Side-chain replacements in an antibody Fv against a DUF4258 protein

The target is a DUF4258 domain-containing protein from an unclassified Methylobacterium.

Target sequence: MRITDGTHALDNLADRALERVWIERTVTEPEVAEPDPKHPERIRAYRSVPERDGRILRVVSVPTEGGVHIITAFLDRSRRRPREVAV

Starting Fv, numbered sequentially along each of its heavy and light chains: VH: EVQLVESGGGLVKPGGSLRLSCAASGFTFGIHLMHWVRQAPGKGLEWVSSIRSYGNLIYYADSVKGRFTISRDNSGNSLFLQMNSLRVEDTAVYYCARHALSPDDSDPPGNFINWGQGTLVTVSS VL: QSVLTQTPSASGTPGQRVTISCSGSRSIMEESSVYWFQQFPGAAPQLLIYRDDKRPSGVPARFSGSKSDTSASLAISGLRSEDEAHYYCAAWDGSVNGWVFGGGTKVTVL

Backbone model:
């Protein structure tokens, strides 16, 4: 799968302290995927980020010939896994 | 040029089955979001189902869930609708529609949604 | 009952401006984009407006779309006899994961 980045996605990486590997993991192995209601041809993919206490990363992408093109990404503060007691 | 040609409509009794096909050309079929939309005679448009290959995402209208199955053959450039347990209220022209892809807001395609000509399904005793 | 509500009909004389409304909830209007389709008698629908206010190539500039917090509008300026058709609004409703269509507005040119 080839993954390319739009201008906003590159800005999101810098501005929001995101790692590209988190974005790539989210689009290749989403935990949840749904249409973007403003742009139904695009996909919202969601996956927890263990590196950020299980916060949910949302990535908006659009399919391409041979892969996906990343539009935006950010950590969704309203979608967090409950923290387990550390052992 | 984008073309969508539906087929497989006809007359069927209540409780029967039909399989609709939509032959697609002029675009990369396998990556596009596809829809079935129907229109009962003299009535408005009603969405039936949507499918995309990414994530195997399939959606149905509540009125057809459990009775209709959308599918696609990407190598054969074809969209299908298997209709089982047909009812009189399923009588309609069935349209296939293609949703274009736009990677950036600044460069949308000119032909954003394309429709086929439709195929008539009549459910009657 | 449609999530999107359209007036069933509208009319005007050639050269007039006709406006068609499509009412919906604040959430669908804020969270979704509105599309408009034109359908001539006996023909398939055709896309007229996408993403609230954008025209596909080949759609005349006398067609325009707009959206507020509870409704979307399609305006036809300089009405022509060839504009006599049914017009439908549509949006993807994320709360039910499906498209919704308005009931349609028949535009009659007098």
């Amino acid at each position: 799968m080839r993954i390319t980045d739009g201008t906003h996605a590159l800005d999101n990486l810098a501005d929001r302290a995101l790692e590209r590997v988190w974005i790539e993991r989210t689009v290749t192995e989403p935990e949840v995927a749904e249409p973007d209601p403003k742009h139904p041809e695009r996909i919202r993919a969601y996956r927890s980020v263990p590196e950020r206490d299980g916060r949910i990363l949302r990535v908006v992408s659009v399919p391409t010939e041979g892969g996906v093109h990343i539009i935006t990404a950010f950590l969704d503060r309203s979608r967090r896994r409950p923290r387990e007691v550390a052992v | 040029e984008v073309q969508l040609v539906e087929s497989g409509g006809g007359l069927v009794k209540p409780g029967g089955s039909l399989r609709l096909s939509c032959a697609a050309s002029g675009f990369t079929f396998g990556i596009h979001l596809m829809h079935w939309v129907r229109q009962a005679p003299g009535k408005g448009l009603e969405w039936v189902s949507s499918i995309r290959s990414y994530g195997n995402l399939i959606y149905y209208a509540d009125s057809v869930k459990g009775r209709f199955t959308i599918s696609r053959d990407n190598s054969g450039n074809s969209l299908f609708l298997q209709m089982n347990s047909l009812r009189v209220e399923d009588t309609a022209v069935y349209y296939c529609a293609r949703h274009a892809l736009s990677p950036d807001d600044s460069d949308p395609p000119g032909n954003f949604i394309n429709w086929g000509q439709g195929t008539l399904v009549t459910v009657s005793s | 009952q449609s999530v999107l509500t359209q007036t069933p009909s509208a009319s005007g004389t050639p050269g007039q401006r006709v406006t068609i409304s499509c009412s919906g909830s604040r959430s669908i209007m804020e969270e979704s984009s509105v599309y408009w389709f034109q359908q001539f008698p006996g023909a398939a629908p055709q896309l007229l407006i996408y993403r609230d206010d954008k025209r596909p190539s080949g759609v005349p500039a006398r067609f325009s779309g707009s959206k507020s917090d509870t409704s979307a509008s399609l305006a036809i300026s300089g009405l022509r006899s060839e504009d006599e058709a049914h017009y439908y609004c549509a949006a993807w409703d994320g709360s039910v994961n499906g498209w919704v269509f308005g009931g349609g507005t028949k535009v009659t040119v007098l």

All structures and binding changes here are computed predictions, not laboratory measurements.

1. Could light Y35N cost the binder some of its grip? Yes, the predicted grip loosens, and the starting design remains the parent. Light Tyr35, in CDR-L1, only grazes target Pro40 and Glu41, yet with asparagine the complex cannot be placed reliably. The ring may support the surrounding binding surface.

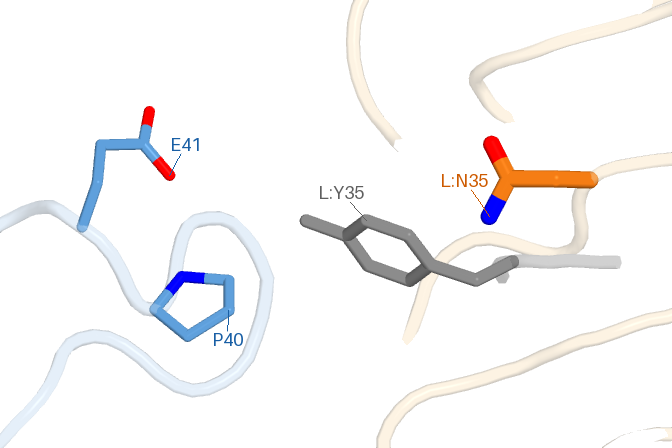
Light Y35N, with the old side chain gray, the new one orange, and target Pro40 and Glu41 blue. Dashes in these pictures mark polar contacts in a single prediction; the text counts only contacts that most of the models share.

2. Does heavy L101R disrupt association with the target? Yes, modelled association suffers, so the parent stays. Heavy Leu101 in CDR-H3 rests against target Val62 and Pro63. A charged side chain probably suits this nonpolar patch poorly, though the variant's pose is too uncertain to tell.

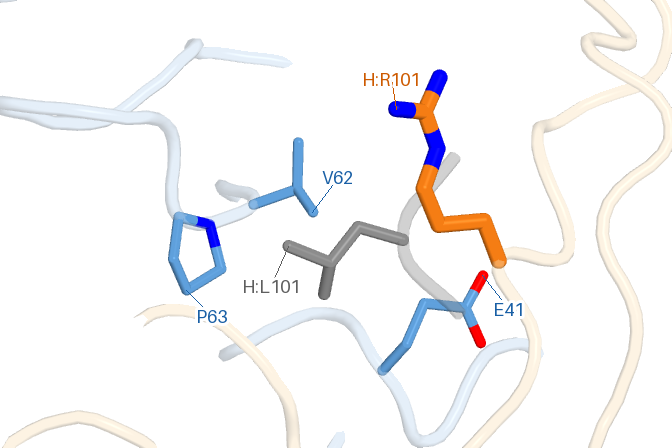
Heavy L101R, overlaid on the parent's pose, with target Glu41, Val62 and Pro63.

3. Does binding go down after heavy Y59P? No, it is predicted to stay level, and the parent is kept. Heavy Tyr59 in CDR-H2 lies against target Pro35, whereas proline makes no lasting contact. Some other contacts also go, but heavy Arg52 picks up target Pro35 and heavy Tyr54 gains target Ser61 and Pro63, which may compensate.

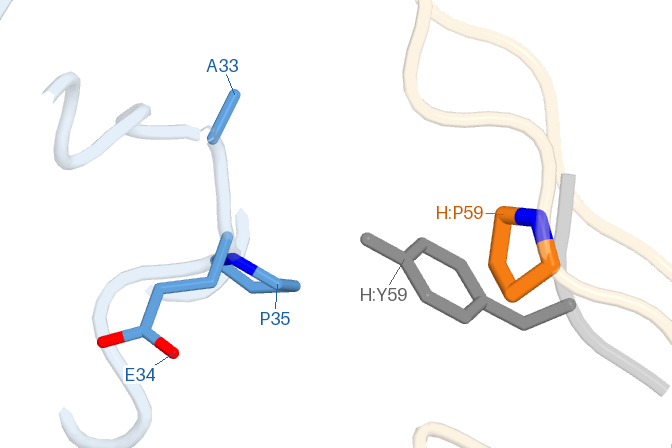
Heavy Y59P with target Ala33, Glu34 and Pro35.

4. Tighter or looser binding after heavy D105S? Neither, by prediction, so aspartate stays. Serine gives up the salt bridge from heavy Asp105 in CDR-H3 to target Arg42, and the backbone of heavy Ser102 loses its hydrogen bond to that arginine. These links appear dispensable, perhaps because water competes for them.

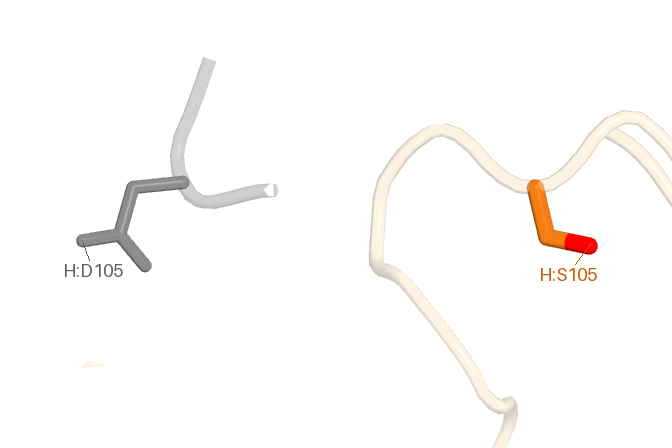
Heavy D105S, with the parent overlaid on the variant's pose.

5. After heavy G55L, how well does the Fv bind? Far better, according to the prediction, and this variant becomes the parent. Heavy Gly55 in CDR-H2 has no consistent partner, while leucine packs against target Pro30. The backbone of heavy Asp104 also gains a hydrogen bond to target Arg42. Covering the nonpolar proline ring plausibly supplies much of the benefit.

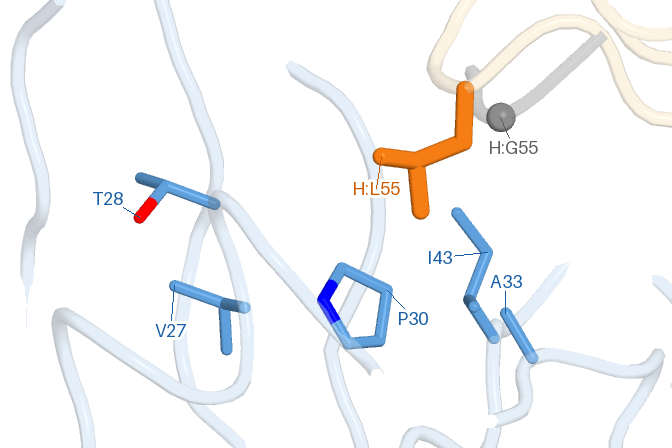
Heavy G55L with target Val27, Pro30, Ala33 and Ile43.

6. Could light Y35S weaken the binder's hold? Yes, the computed hold weakens greatly, and the replacement is dropped. In this parent light Tyr35 sits against target Pro40, but serine yields no dependable pose. Both small polar substitutes have now fared poorly, suggesting that the ring's bulk matters.

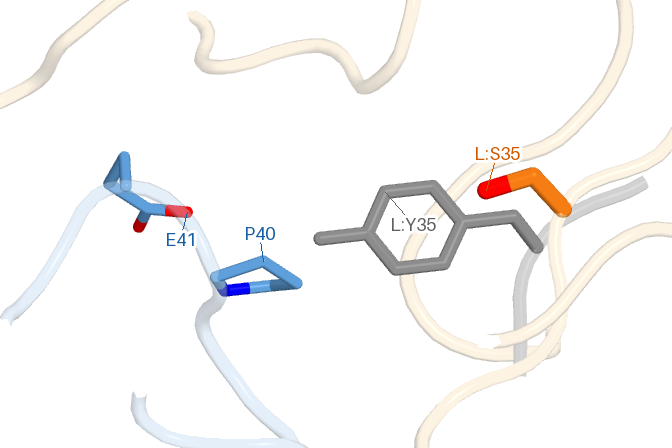
Light Y35S with target Pro40 and Glu41.

7. Does heavy L55I disrupt association? Yes, predicted association falls sharply, so leucine stays. Both isomers touch target Pro30, and although heavy Arg52 loses contact with target Pro63, the contacts hardly explain so large a drop. Isoleucine branches next to the backbone, which this loop may accommodate poorly.

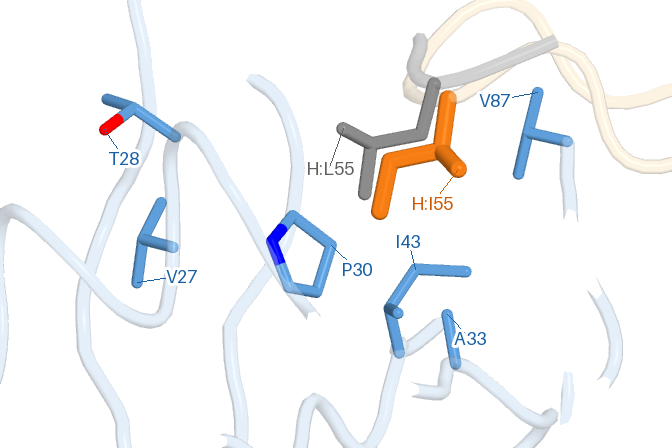
Heavy L55I with target Val27, Pro30, Ala33 and Ile43.

8. Does binding decline with heavy I31H? Yes, it is expected to decline, and the parent stands. Like heavy Ile31 in CDR-H1, histidine lies against target Thr64 and Glu65, and it adds a hydrogen bond to the Thr64 backbone. However, heavy Tyr54 loses its packing with target Val68. The new bond may not repay that loss and the cost of burying a more polar group.

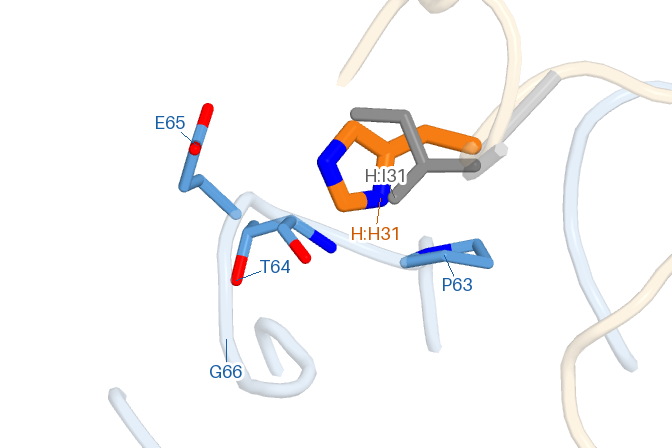
Heavy I31H with target Pro63, Thr64, Glu65 and Gly66.

9. Is binding tighter or looser with heavy L55R? Looser in the model, so leucine is retained. Arginine still reaches target Pro30 and hydrogen-bonds to the backbone of target Thr28, but heavy Arg52 parts from target Pro63 and heavy Tyr54 from target Met1. Taken with isoleucine, this suggests that touching the proline is not enough and that leucine's particular fit matters.

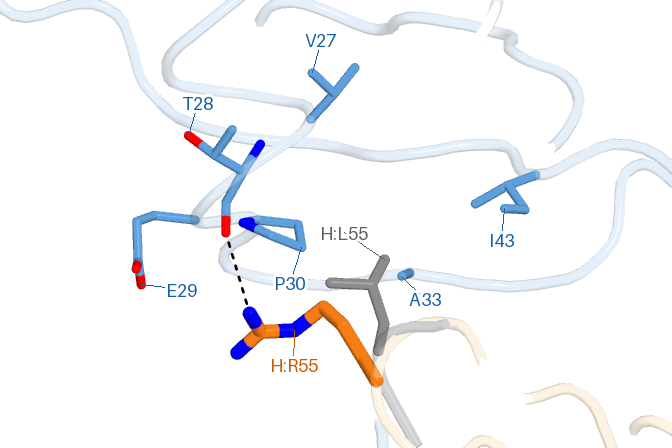
Heavy L55R with target Thr28, Glu29 and Pro30.

10. How well does the Fv bind after heavy P103Y? Better, by prediction, making this variant the parent. Heavy Pro103 in CDR-H3 only skims target Arg42, Val62, His69 and Ile71. Tyrosine settles against target Val62, Thr64 and His69 and hydrogen-bonds to the backbone of target Pro63. The fuller packing probably accounts for the gain. Heavy Arg52 loses target Pro63 here too, so that loss alone is unlikely to explain the setbacks at heavy position 55.

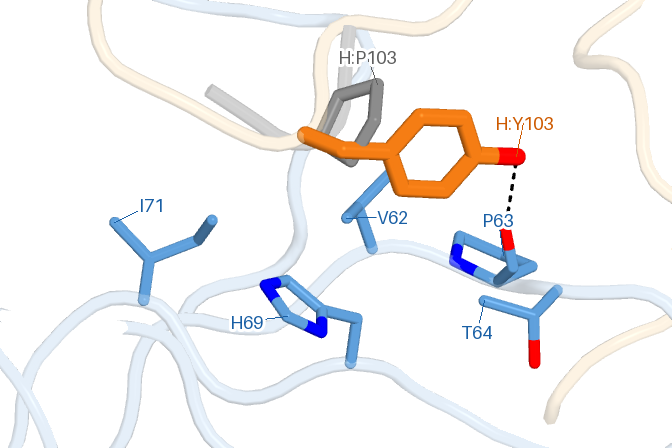
Heavy P103Y with target Val62, Pro63, Thr64 and His69.

11. Could heavy H99Q cost the binder some grip? No, the modelled grip is much as before, and histidine stays. Either side chain at this CDR-H3 position leans on target Glu41, so glutamine seems an adequate stand-in. Meanwhile light Arg51 trades a salt bridge with target Glu41 for a hydrogen bond to target His39.

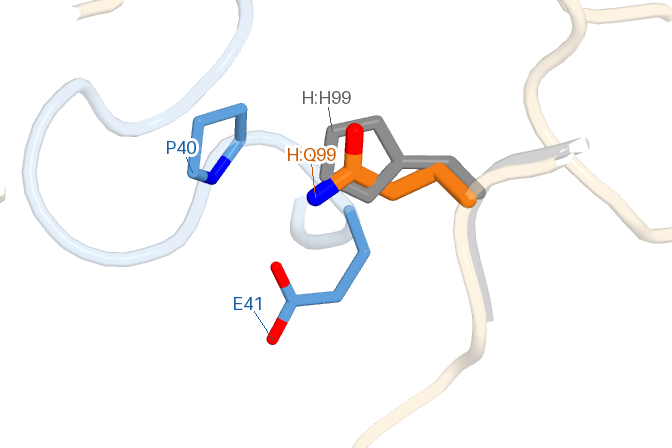
Heavy H99Q with target Pro40 and Glu41.

12. Does heavy R52T disrupt association? No, predicted association improves, and the variant becomes the parent. Threonine gives up the hydrogen bonds from heavy Arg52 in CDR-H2 to the backbone of target Pro40 and Glu41, but keeps the packing on target Ile43. Heavy Leu33 and His99 now meet target Pro40, and heavy Tyr54 packs against target Val27, while light Tyr35 leaves target Pro40 and light Arg51 loses its salt bridge to target Glu41. The smaller residue may let the heavy chain seat more closely.

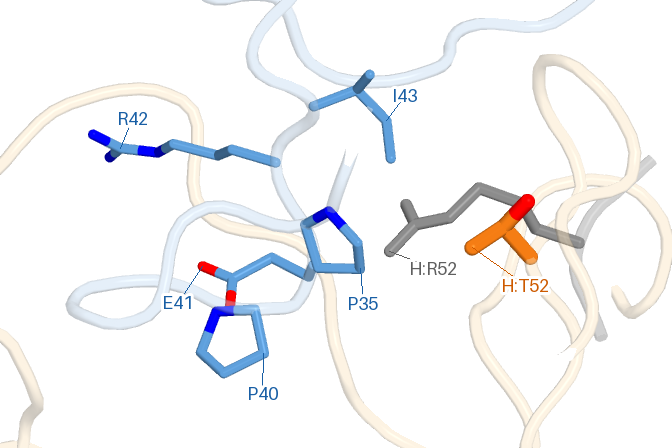
Heavy R52T with target Pro40, Glu41 and Ile43.

13. Does binding drop after heavy S53A? No, computed binding holds level, and the parent is unchanged. Heavy Ser53 in CDR-H2 merely brushes target Pro63, and alanine has no persistent contact, so the hydroxyl seems to contribute little.

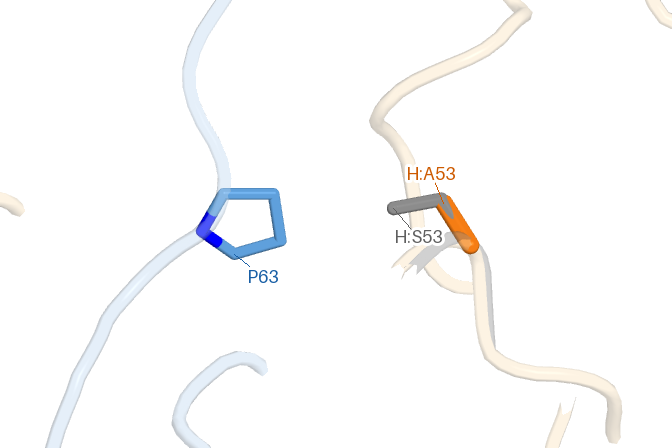
Heavy S53A with target Pro63.

14. Tighter or looser after light E30R? Neither is predicted, so glutamate stays. This CDR-L1 residue hydrogen-bonds to target Lys38 through its own backbone, as arginine also does, which may explain why reversing the charge matters so little. Heavy Thr52 loses contact with target Ile43 without evident cost.

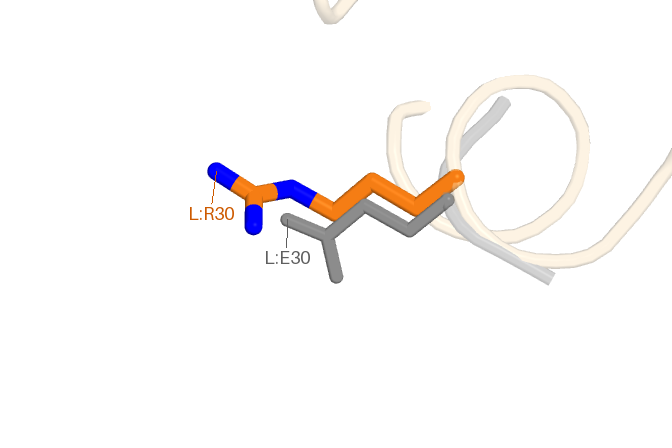
The light E30R replacement in close-up.

15. After heavy Y103F, how well does the Fv bind? About as well as before, by prediction, and tyrosine is kept. Phenylalanine preserves the packing on target Val62, Thr64 and His69 but lacks the hydrogen bond to the backbone of target Pro63. This points to the ring as the main source of tyrosine's earlier gain.

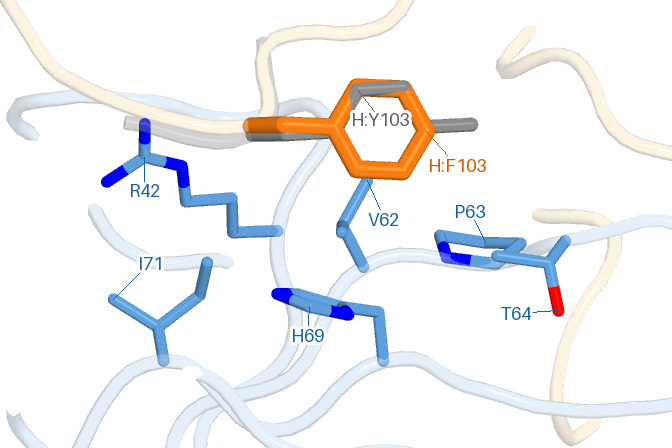
Heavy Y103F with target Val62, Pro63, Thr64 and His69.

16. Could light S32G loosen the grip? No, the expected grip is about the same, and serine remains. Light Ser32 in CDR-L1 rests on target Pro37, while glycine only grazes target Pro37 and Lys38. Light Ser33 also loses its backbone hydrogen bond with target Pro37, so these contacts appear to bear little load.

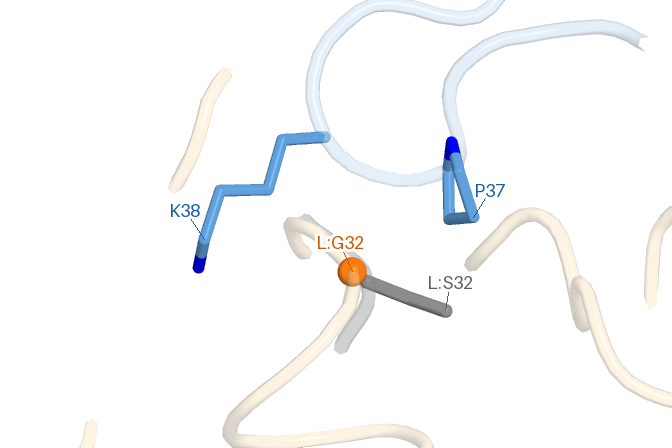
Light S32G with target Pro37 and Lys38.

17. Does heavy D104G disturb association? No, modelled association is essentially unaffected, and the parent stays. Aspartate and glycine alike make only glancing contact with target Thr7 and Arg42 from this CDR-H3 position. Heavy Ser102 loses a hydrogen bond to target Glu41, apparently a minor one.

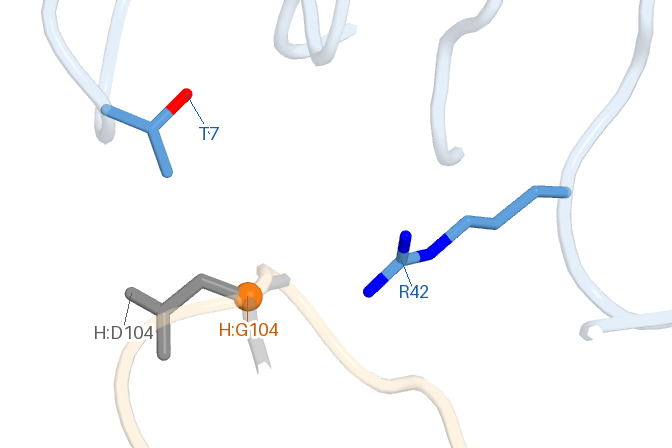
Heavy D104G with target Thr7 and Arg42.

The best design is variant 12, carrying heavy G55L+P103Y+R52T. It is predicted to bind far better than the starting Fv, and its interface is modelled with confidence.

Final sequences: VH: EVQLVESGGGLVKPGGSLRLSCAASGFTFGIHLMHWVRQAPGKGLEWVSSITSYLNLIYYADSVKGRFTISRDNSGNSLFLQMNSLRVEDTAVYYCARHALSYDDSDPPGNFINWGQGTLVTVSS VL: QSVLTQTPSASGTPGQRVTISCSGSRSIMEESSVYWFQQFPGAAPQLLIYRDDKRPSGVPARFSGSKSDTSASLAISGLRSEDEAHYYCAAWDGSVNGWVFGGGTKVTVL

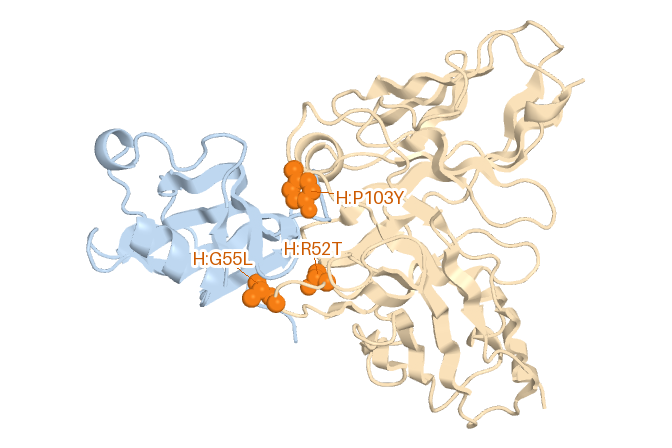
The final complex, with the target pale blue, the binder pale orange and the side chains of heavy G55L+P103Y+R52T as orange spheres.

Against this target, the predictions favor well-fitted packing over added polar bonds. They prefer leucine at heavy 55 against target Pro30, an aromatic ring at heavy 103 against target Val62, Thr64 and His69, and compact threonine over arginine at heavy 52 beside target Ile43. They also favor keeping nonpolar heavy Ile31 and Leu101 and the ring of light Tyr35. Heavy Tyr54 covers the target patch around Val27, Ile43 and Val68, and light Trp92 and Trp99 meet target Pro40, although no variant tests these three directly.

The predictions disfavor small polar residues at light 35, arginine at heavy 101, histidine at heavy 31, and glycine, isoleucine or arginine at heavy 55. Heavy 53, 59, 99, 104 and 105 and light 30 and 32 each tolerate the one replacement tried, with little predicted gain or loss.